# Side-chain swaps in a minibinder against a Polaromonas DUF4440 protein

The starting design is a 74-residue minibinder that lays one strand alongside a strand of its target, a DUF4440 domain-containing protein from Polaromonas, and rests two helices against the target's N-terminal helical region. All the structures and binding outcomes described here are computed predictions, not measurements.

Target sequence: MPSPDLEDLHDVAAATQGWIQAFNAGEVASVCALYHPEAVLWGITAPSLITTPQGLRAYFEGHCAAVPPPSIRLGAQRVRVYAGAAINTGSYTLHTRTEGQQRALPARFSFTYCKIGSDWLIVDHHSSFVPA

Starting binder: QKYKKGHAYEVDLNDEDDPDTPDGKLSRAMQQWLNIYELIKKYGEDNEELKELYEEAQEEFVEAKEEYDEEEEQ

Folding the sequences together gives this model.
């Protein structure tokens, strides 16, 4: 059986995969449920830090209201596990449609997780476009 | 300075890595483990075939991680 630390690597990677799946499905409530109530988010289109569950929900409602909704394809990632916390840092491509044109926008992310019971919840999330 | 002793564990994952390298083997092993985990969530924890595949994926990941760690340490 793998050590608890190797299971933590798996579980954090699984949490990120779950986030991607929920976002790509446009399931706002499911996305929001992955965040700790005290989480902060600097979203890729947010000019200011989002610090409340209500703000976080509004942010994802905005993204998922697009027709068609955007999707994310995960790129490289580095998972680091510490005692009770983990960080996933990586890249992704944001796929959107603007004025009938498909766009693939390269971006970077970091997710900071805390383990609460048996769950890894997001406590800090930062995302940005790759500079031109 | 040996700051890595303060870390629990880490892994780099990229599905574009060459699967015949330690990096690519590690990424592939993690992805296989995640895929079987999702199947277990979908079809239930009592499926013996999925449980065997899960254990095999865990073992493959452990082996790939050990090989990767040895390459990093030289």
């Amino acid at each position: 059986m793998p050590s608890p630390d190797l299971e933590d690597l798996h579980d954090v990677a699984a949490a990120t995969q779950g986030w991607i799946q929920a976002f790509n499905a446009g399931e706002v409530a499911s996305v929001c449920a992955l965040y700790h109530p005290e989480a902060v988010l600097w979203g890729i289109t947010a000019p200011s830090l989002i610090t409340t569950p209500q703000g976080l929900r509004a942010y994802f409602e905005g993204h998922c209201a697009a027709v068609p909704p955007p999707s994310i394809r995960l790129g490289a990632q580095r998972v680091r596990v510490y005692a009770g916390a983990a960080i996933n840092t990586g890249s992704y491509t944001l796929h959107t449609r603007t004025e009938g044109q498909q766009r693939a926008l390269p971006a970077r992310f970091s997710f900071t997780y805390c383990k609460i019971g048996s769950d890894w919840l997001i406590v800090d999330h930062h995302s940005s476009f790759v500079p031109a | 300075q040996k700051y890595k002793k303060g870390h629990a564990y880490e892994v780099d994952l990229n599905d574009e890595d060459d699967p015949d390298t330690p990096d690519g083997k590690l990424s592939r092993a993690m992805q296989q483990w995640l895929n079987i985990y999702e199947l277990i969530k979908k079809y239930g924890e009592d499926n013996e075939e999925l449980k065997e595949l899960y254990e095999e994926a865990q073992e493959e990941f452990v082996e790939a991680k050990e090989e990767y760690d040895e390459e990093e340490e030289q």

Along the strand, binder Y9, V11 and L13 make backbone hydrogen bonds with target V81, V79 and Q77, respectively, while binder D12 forms a salt bridge with target R78. The binder's first helix sets M30, W33, L34 and Y37 around target H10 and its neighbours. From the second helix, F61 and K65 meet target L6.

Each variant is compared with its parent, the best design up to that point.

## L13A+E38N

The variant with L13A in the binder's strand and E38N in its first helix ranks worse. L13 lay against target Q77 and paired with its backbone; A13 pairs with target G75, as the strand slips by two residues. N38 hydrogen-bonds to target Q17, which the glutamate only brushed. The slip may explain the result, but the swaps cannot be separated here, and neither is kept.

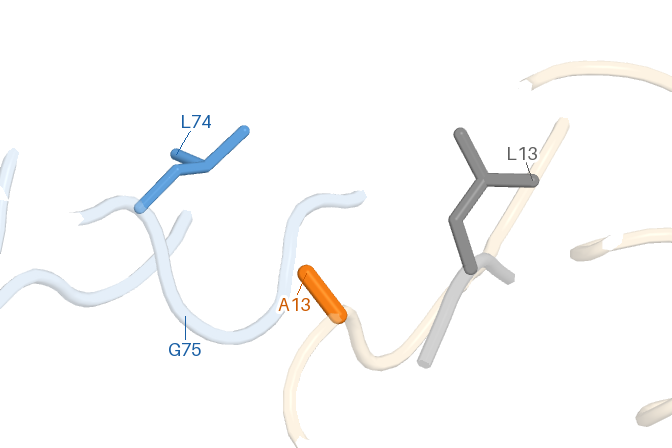
L13A near target L74 and G75, with the old binder laid onto the new pose, the old side chain gray, the new one orange and target residues blue. Each close-up shows one of several predicted models, with close polar atoms joined by dashes; the text follows the consensus of the predictions, so the two can differ.

## M30R

With M30R, the modelled interface deteriorates sharply. The methionine, on the binder's first helix, nestles against target L9, H10 and A13, whereas the arginine variant cannot be placed reliably. A charged group is probably hard to accommodate in this largely nonpolar patch.

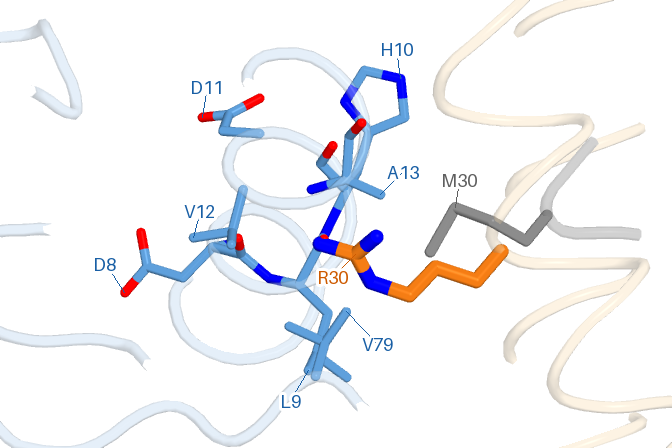
M30R laid onto the earlier design's pose, among target residues including L9, H10, A13 and V79.

## Y37V

Y37V, further along the same helix, is expected to hurt. The tyrosine spans target H10 and A14, while valine reaches only H10. The smaller side chain presumably covers too little of the target helix, and its branched shape is also less suited to a helical backbone.

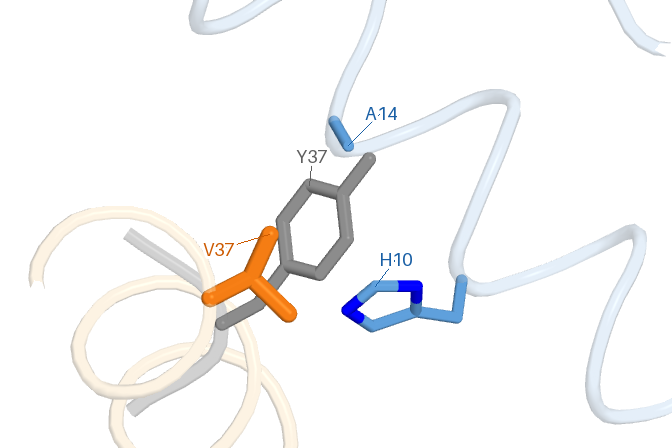
Y37V beside target H10 and A14.

## Y37Q

Y37Q is predicted to destabilize the complex. Glutamine hydrogen-bonds to target H10 but gives up the ring's packing against H10 and A14, and the binder strand slips out of its original register. Taken with valine, this suggests that the position benefits from a broad aromatic surface. The starting design remains the parent.

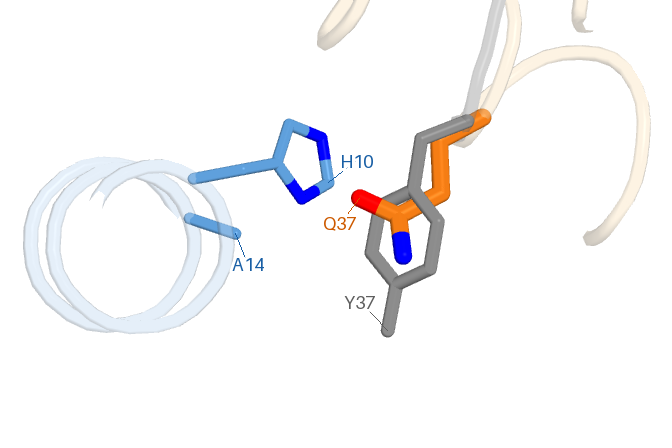
Y37Q beside target H10 and A14.

## D12H

The modelled interface improves with D12H, in the binder strand. The salt bridge to target R78 becomes a hydrogen bond, and the side chain still lies against the arginine, although binder M30 loses touch with target A13. An imidazole ring may suit R78 by offering a flat surface along with a polar partner. D12H is carried forward.

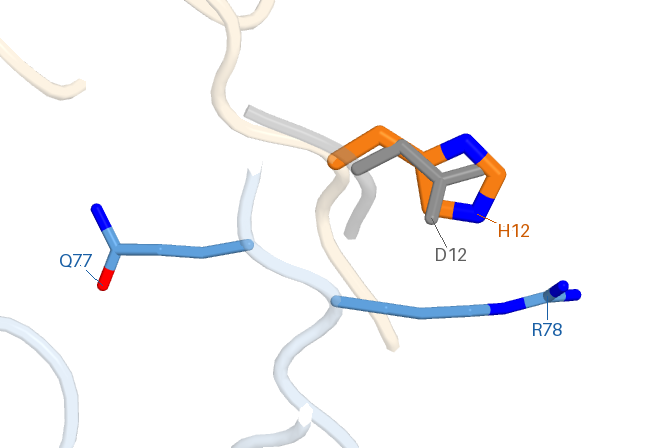
D12H with target Q77 and R78.

## F61L

F61L, on the binder's second helix, ranks far worse than the new parent. Phenylalanine rests on target L6, but leucine finds no lasting contact. Binder Y37 also lets go of target A14, and binder V62 of target P2. Being hydrophobic is apparently insufficient here without the ring's reach and shape.

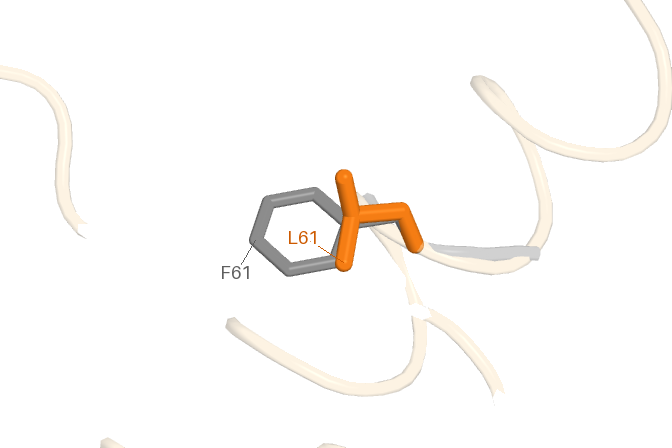
F61L, with the old binder laid onto the new pose and no target residue near enough to draw.

## L13A

On its own, L13A is expected to hurt badly. The backbone bond and packing with target Q77 disappear, leaving alanine to graze target L74, G75 and A76. The pose shifts, with binder H7 now pairing with target V81 and binder Y9 with target V79. Alanine can make the same backbone bonds as leucine, so the likely lesson is that side-chain bulk helps hold the strand in register.

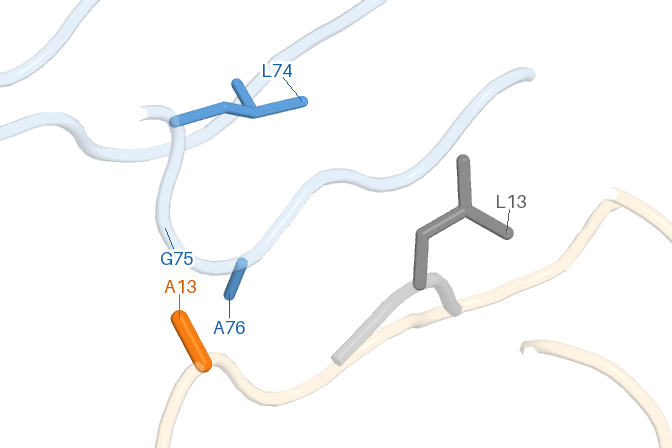
L13A near target L74, G75 and A76, with the old binder laid onto the new pose.

## A8Y

A8Y leaves the ranking about where it was. In the loop before the binder strand, alanine already touches target Y82. Tyrosine extends that contact to target R80, and binder Y9 gains a hydrogen bond to target D5. These additions bring no clear predicted benefit, so the parent stays.

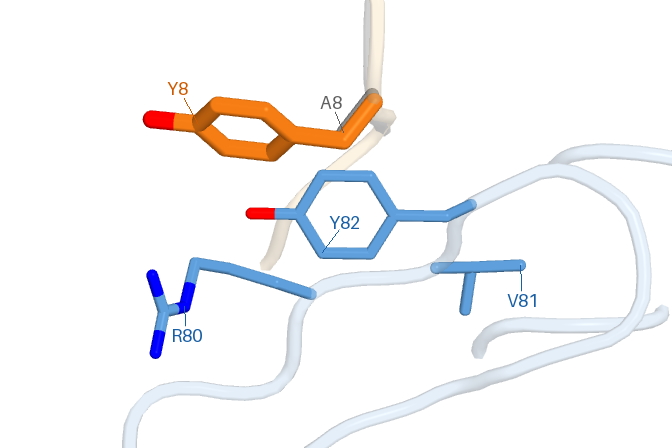
A8Y with target R80, V81 and Y82.

## L13I

L13I is predicted to stabilize the complex. Isoleucine keeps leucine's backbone bond and packing with target Q77, so the contacts do not explain the gain. One possibility is that a beta-branched side chain favors the strand conformation while preserving hydrophobic bulk. L13I joins D12H in the parent.

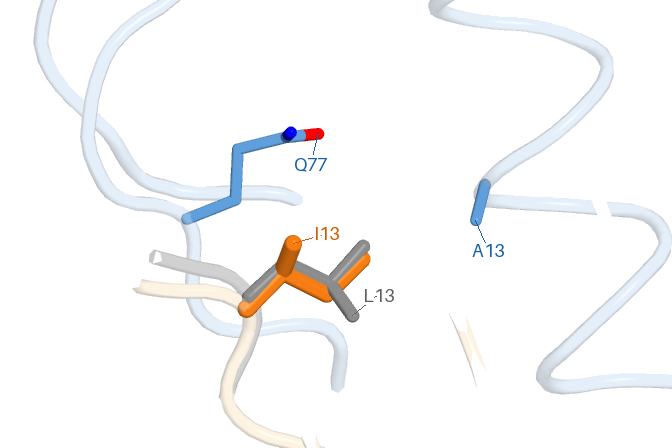
L13I with target A13 and Q77.

## A8Y+Y9L

Together, A8Y+Y9L rank better. Binder A8 has no persistent contact in this parent, whereas Y8 lies against target R80 and Y82. At binder position 9, tyrosine touched target D5 and V81; leucine retains the backbone bond to V81 and fits against target P4, D5, L6 and L9. Binder V62 also reaches target L6, while binder E10 leaves target R80 and binder W33 and Q58 leave target P2.

Leucine may fit the nonpolar start of the target helix more snugly. However, A8Y was neutral on an earlier parent and Y9L is not tested alone, so the credit belongs to the pair. Both are carried forward.

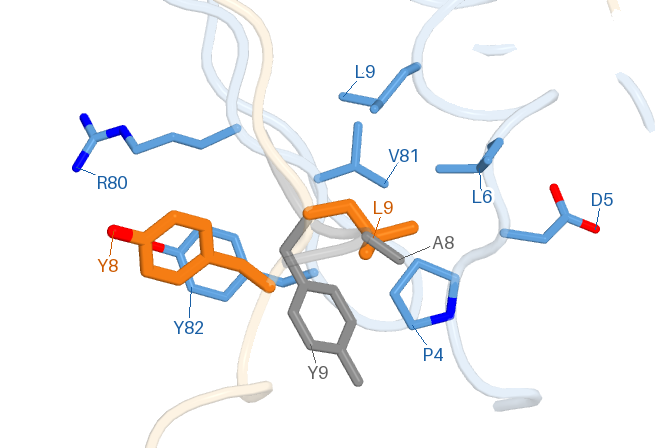
A8Y+Y9L with target P4, D5, L6, L9, R80, V81 and Y82.

## D23V+Q58K

D23V+Q58K is expected to make little difference. Position 23, on the binder's first helix, has no regular target partner as either residue. On the second helix, K58 forms a salt bridge with target E7, which glutamine scarcely reached, and binder W33 also meets E7. The cost of taking charges out of water may offset the new attraction. Neither swap is kept.

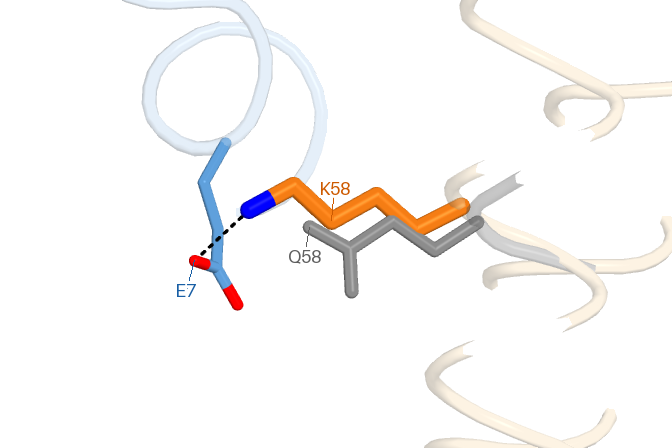
Q58K with target E7.

## H7G

The modelled interface is about as good with H7G as without it. Histidine and glycine in this binder loop both merely skim target V81 and Y82. Contacts around the target's N-terminus reshuffle, with P2 gaining partners and P4 losing one, but the histidine side chain seems dispensable. The parent is unchanged.

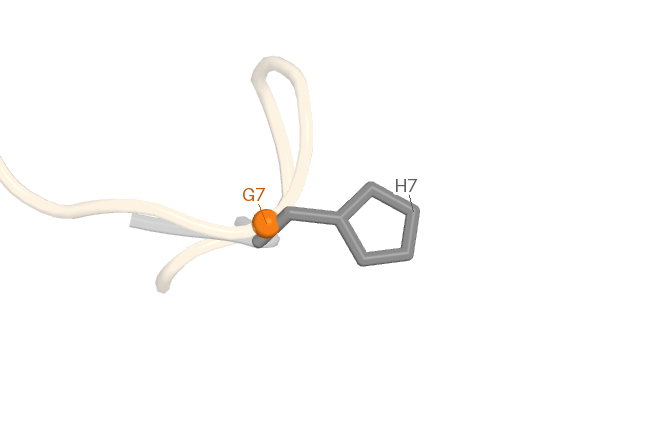
H7G, with no target residue near enough to draw.

## H12I

H12I ranks about level with the parent. Isoleucine still leans on target R78 but cannot make histidine's hydrogen bond; elsewhere, binder E38 gains one to target Q17. That makes the bond to R78 look optional, perhaps because packing and strand preference compensate. Histidine is retained.

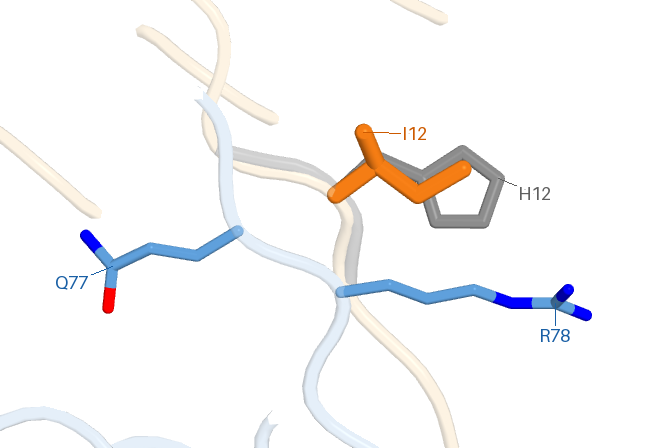
H12I with target Q77 and R78.

## V11Y

V11Y, in the middle of the binder strand, is predicted to destabilize the complex greatly. Valine sits against target L9 and V79 and pairs with the V79 backbone. Tyrosine instead contacts target A13 and Q77, and its backbone pairs with Q77. Binder M30 loses target L9, and binder N14 loses target A76. The ring seems too large for valine's niche, and an extra hydrogen bond to Q77 does not make up for the displacement.

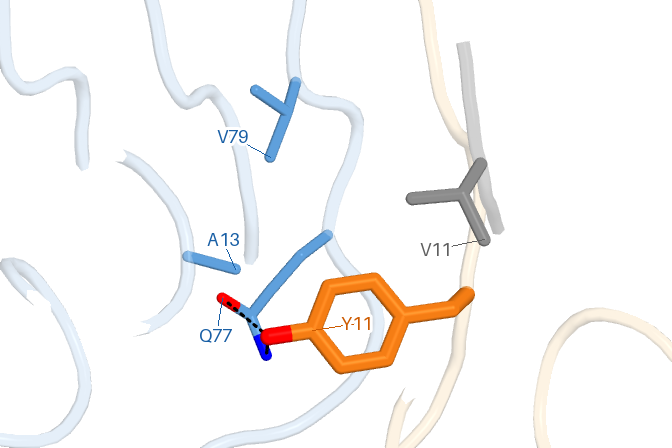
V11Y near target A13, Q77 and V79, with the old binder laid onto the new pose.

## M30G+E38R

The first-helix pair M30G+E38R ranks far worse. In the parent, binder M30 covers target L9 and H10, and binder E38 hydrogen-bonds to target Q21. The variant has no trustworthy placement from which to read new contacts. Glycine removes a hydrophobic side chain and tends to loosen helices, while arginine reverses a charge; either or both could be responsible.

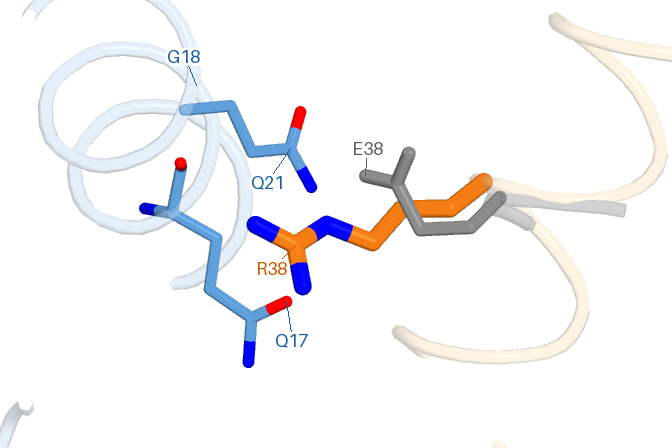
E38R laid onto the earlier design's pose, near target Q17, G18 and Q21.

## V11K+Y54D

With V11K+Y54D, the modelled interface deteriorates severely. Lysine loses valine's hold on target L9 and V79, including the backbone pairing. On the binder's second helix, aspartate loses tyrosine's glancing contact with target E7 and H10, and the whole binder docks differently. Charge at the nonpolar strand site is a plausible cause, though Y54D may also disturb the binder's fold.

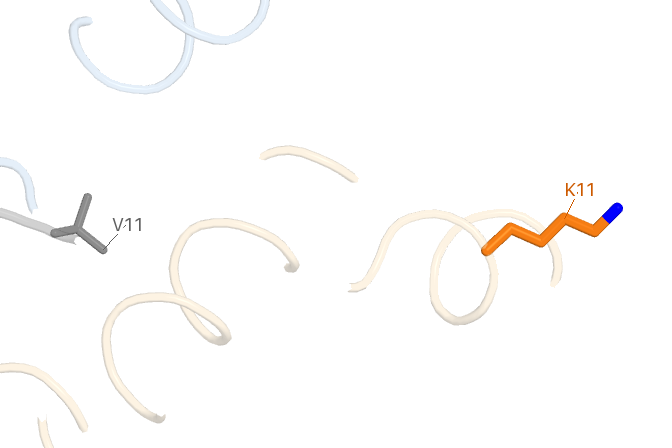
V11K, with the old binder laid onto the new pose and no target residue near enough to draw.

## Q58K

By itself, Q58K is expected neither to help nor to hurt. A faint contact with target E7 again becomes a salt bridge, and binder W33 again settles against E7. The charge pair is reproducible in the models but earns no clear advantage, so glutamine stays.

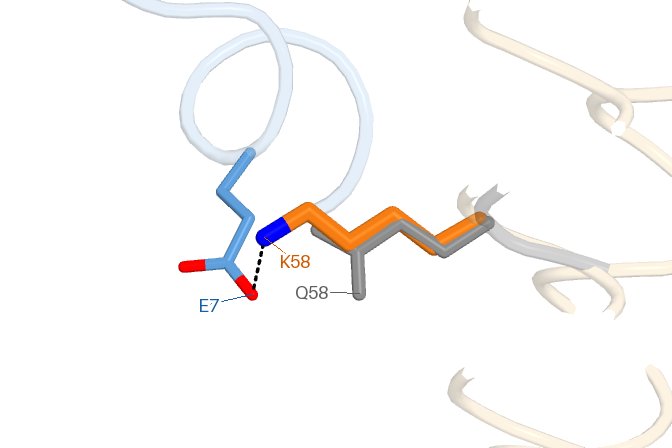
Q58K beside target E7.

## E48K

E48K leaves the ranking essentially unchanged and is not kept. Neither glutamate nor lysine at this position in the binder's second helix consistently reaches the target, which probably explains why the charge reversal is tolerated.

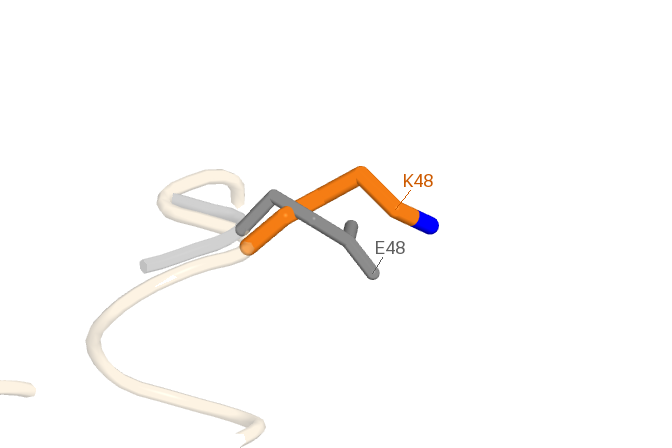
E48K, with no target residue near enough to draw.

## E38I

E38I is expected to hurt a great deal. The binder's glutamate hydrogen-bonds to target Q21, whereas isoleucine simply lies against target Q17 and Q21. Further away, binder L9 loses target P4 and L6, and binder V11 loses target L9, although binder Q58 and V62 regain target P2. A nonpolar group may be a poor partner for these glutamines, and the disturbance appears to spread to the strand.

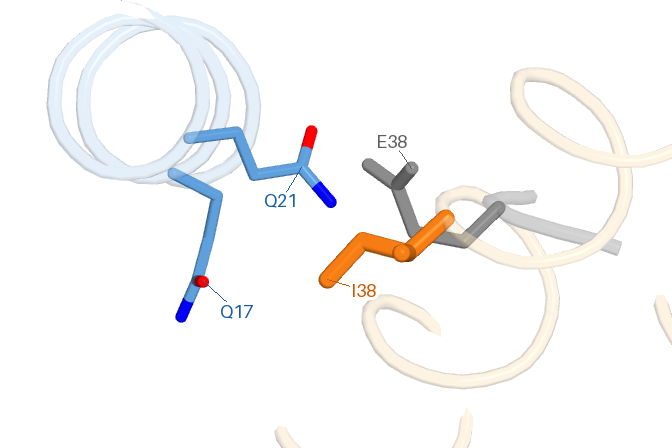
E38I with target Q17 and Q21.

## The final design: A8Y+Y9L+D12H+L13I

The best design carries A8Y+Y9L+D12H+L13I. It ranks far better than the start, and its interface is predicted with confidence.

Final binder: QKYKKGHYLEVHINDEDDPDTPDGKLSRAMQQWLNIYELIKKYGEDNEELKELYEEAQEEFVEAKEEYDEEEEQ

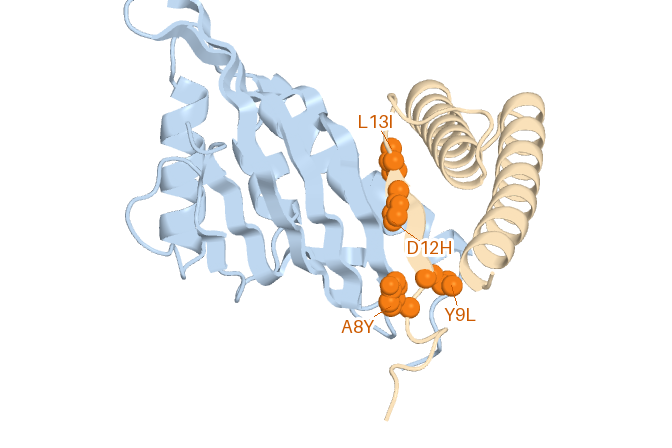
The final complex, with the target pale blue, the binder pale orange and the side chains that differ from the start as orange spheres.

## What this target wants from a binder

The predictions favor a strand whose positions 9, 11 and 13 pair with the backbone of target V81, V79 and Q77. Binder position 11 suits a compact hydrophobic residue such as valine, and position 13 needs bulk, with isoleucine preferred to leucine. Leucine at binder position 9 is favored in combination with tyrosine at 8. Opposite target R78, histidine at 12 outranks aspartate, and isoleucine does about as well as histidine.

Against the target helix, the models favor keeping large, mostly nonpolar side chains: binder M30 on target L9 and H10, binder Y37 on target H10 and A14, and binder F61 on target L6 and L9. Beside target Q21, they prefer the binder's polar E38.

The binder swaps they disfavor are those that shrink positions 13, 37 or 61, put a large ring at 11, bring arginine to 30 or place isoleucine at 38. Swaps at positions 7, 48 and 58 make little predicted difference, even when they add a salt bridge. Strand register and well-fitted packing appear to matter more than added charge pairs.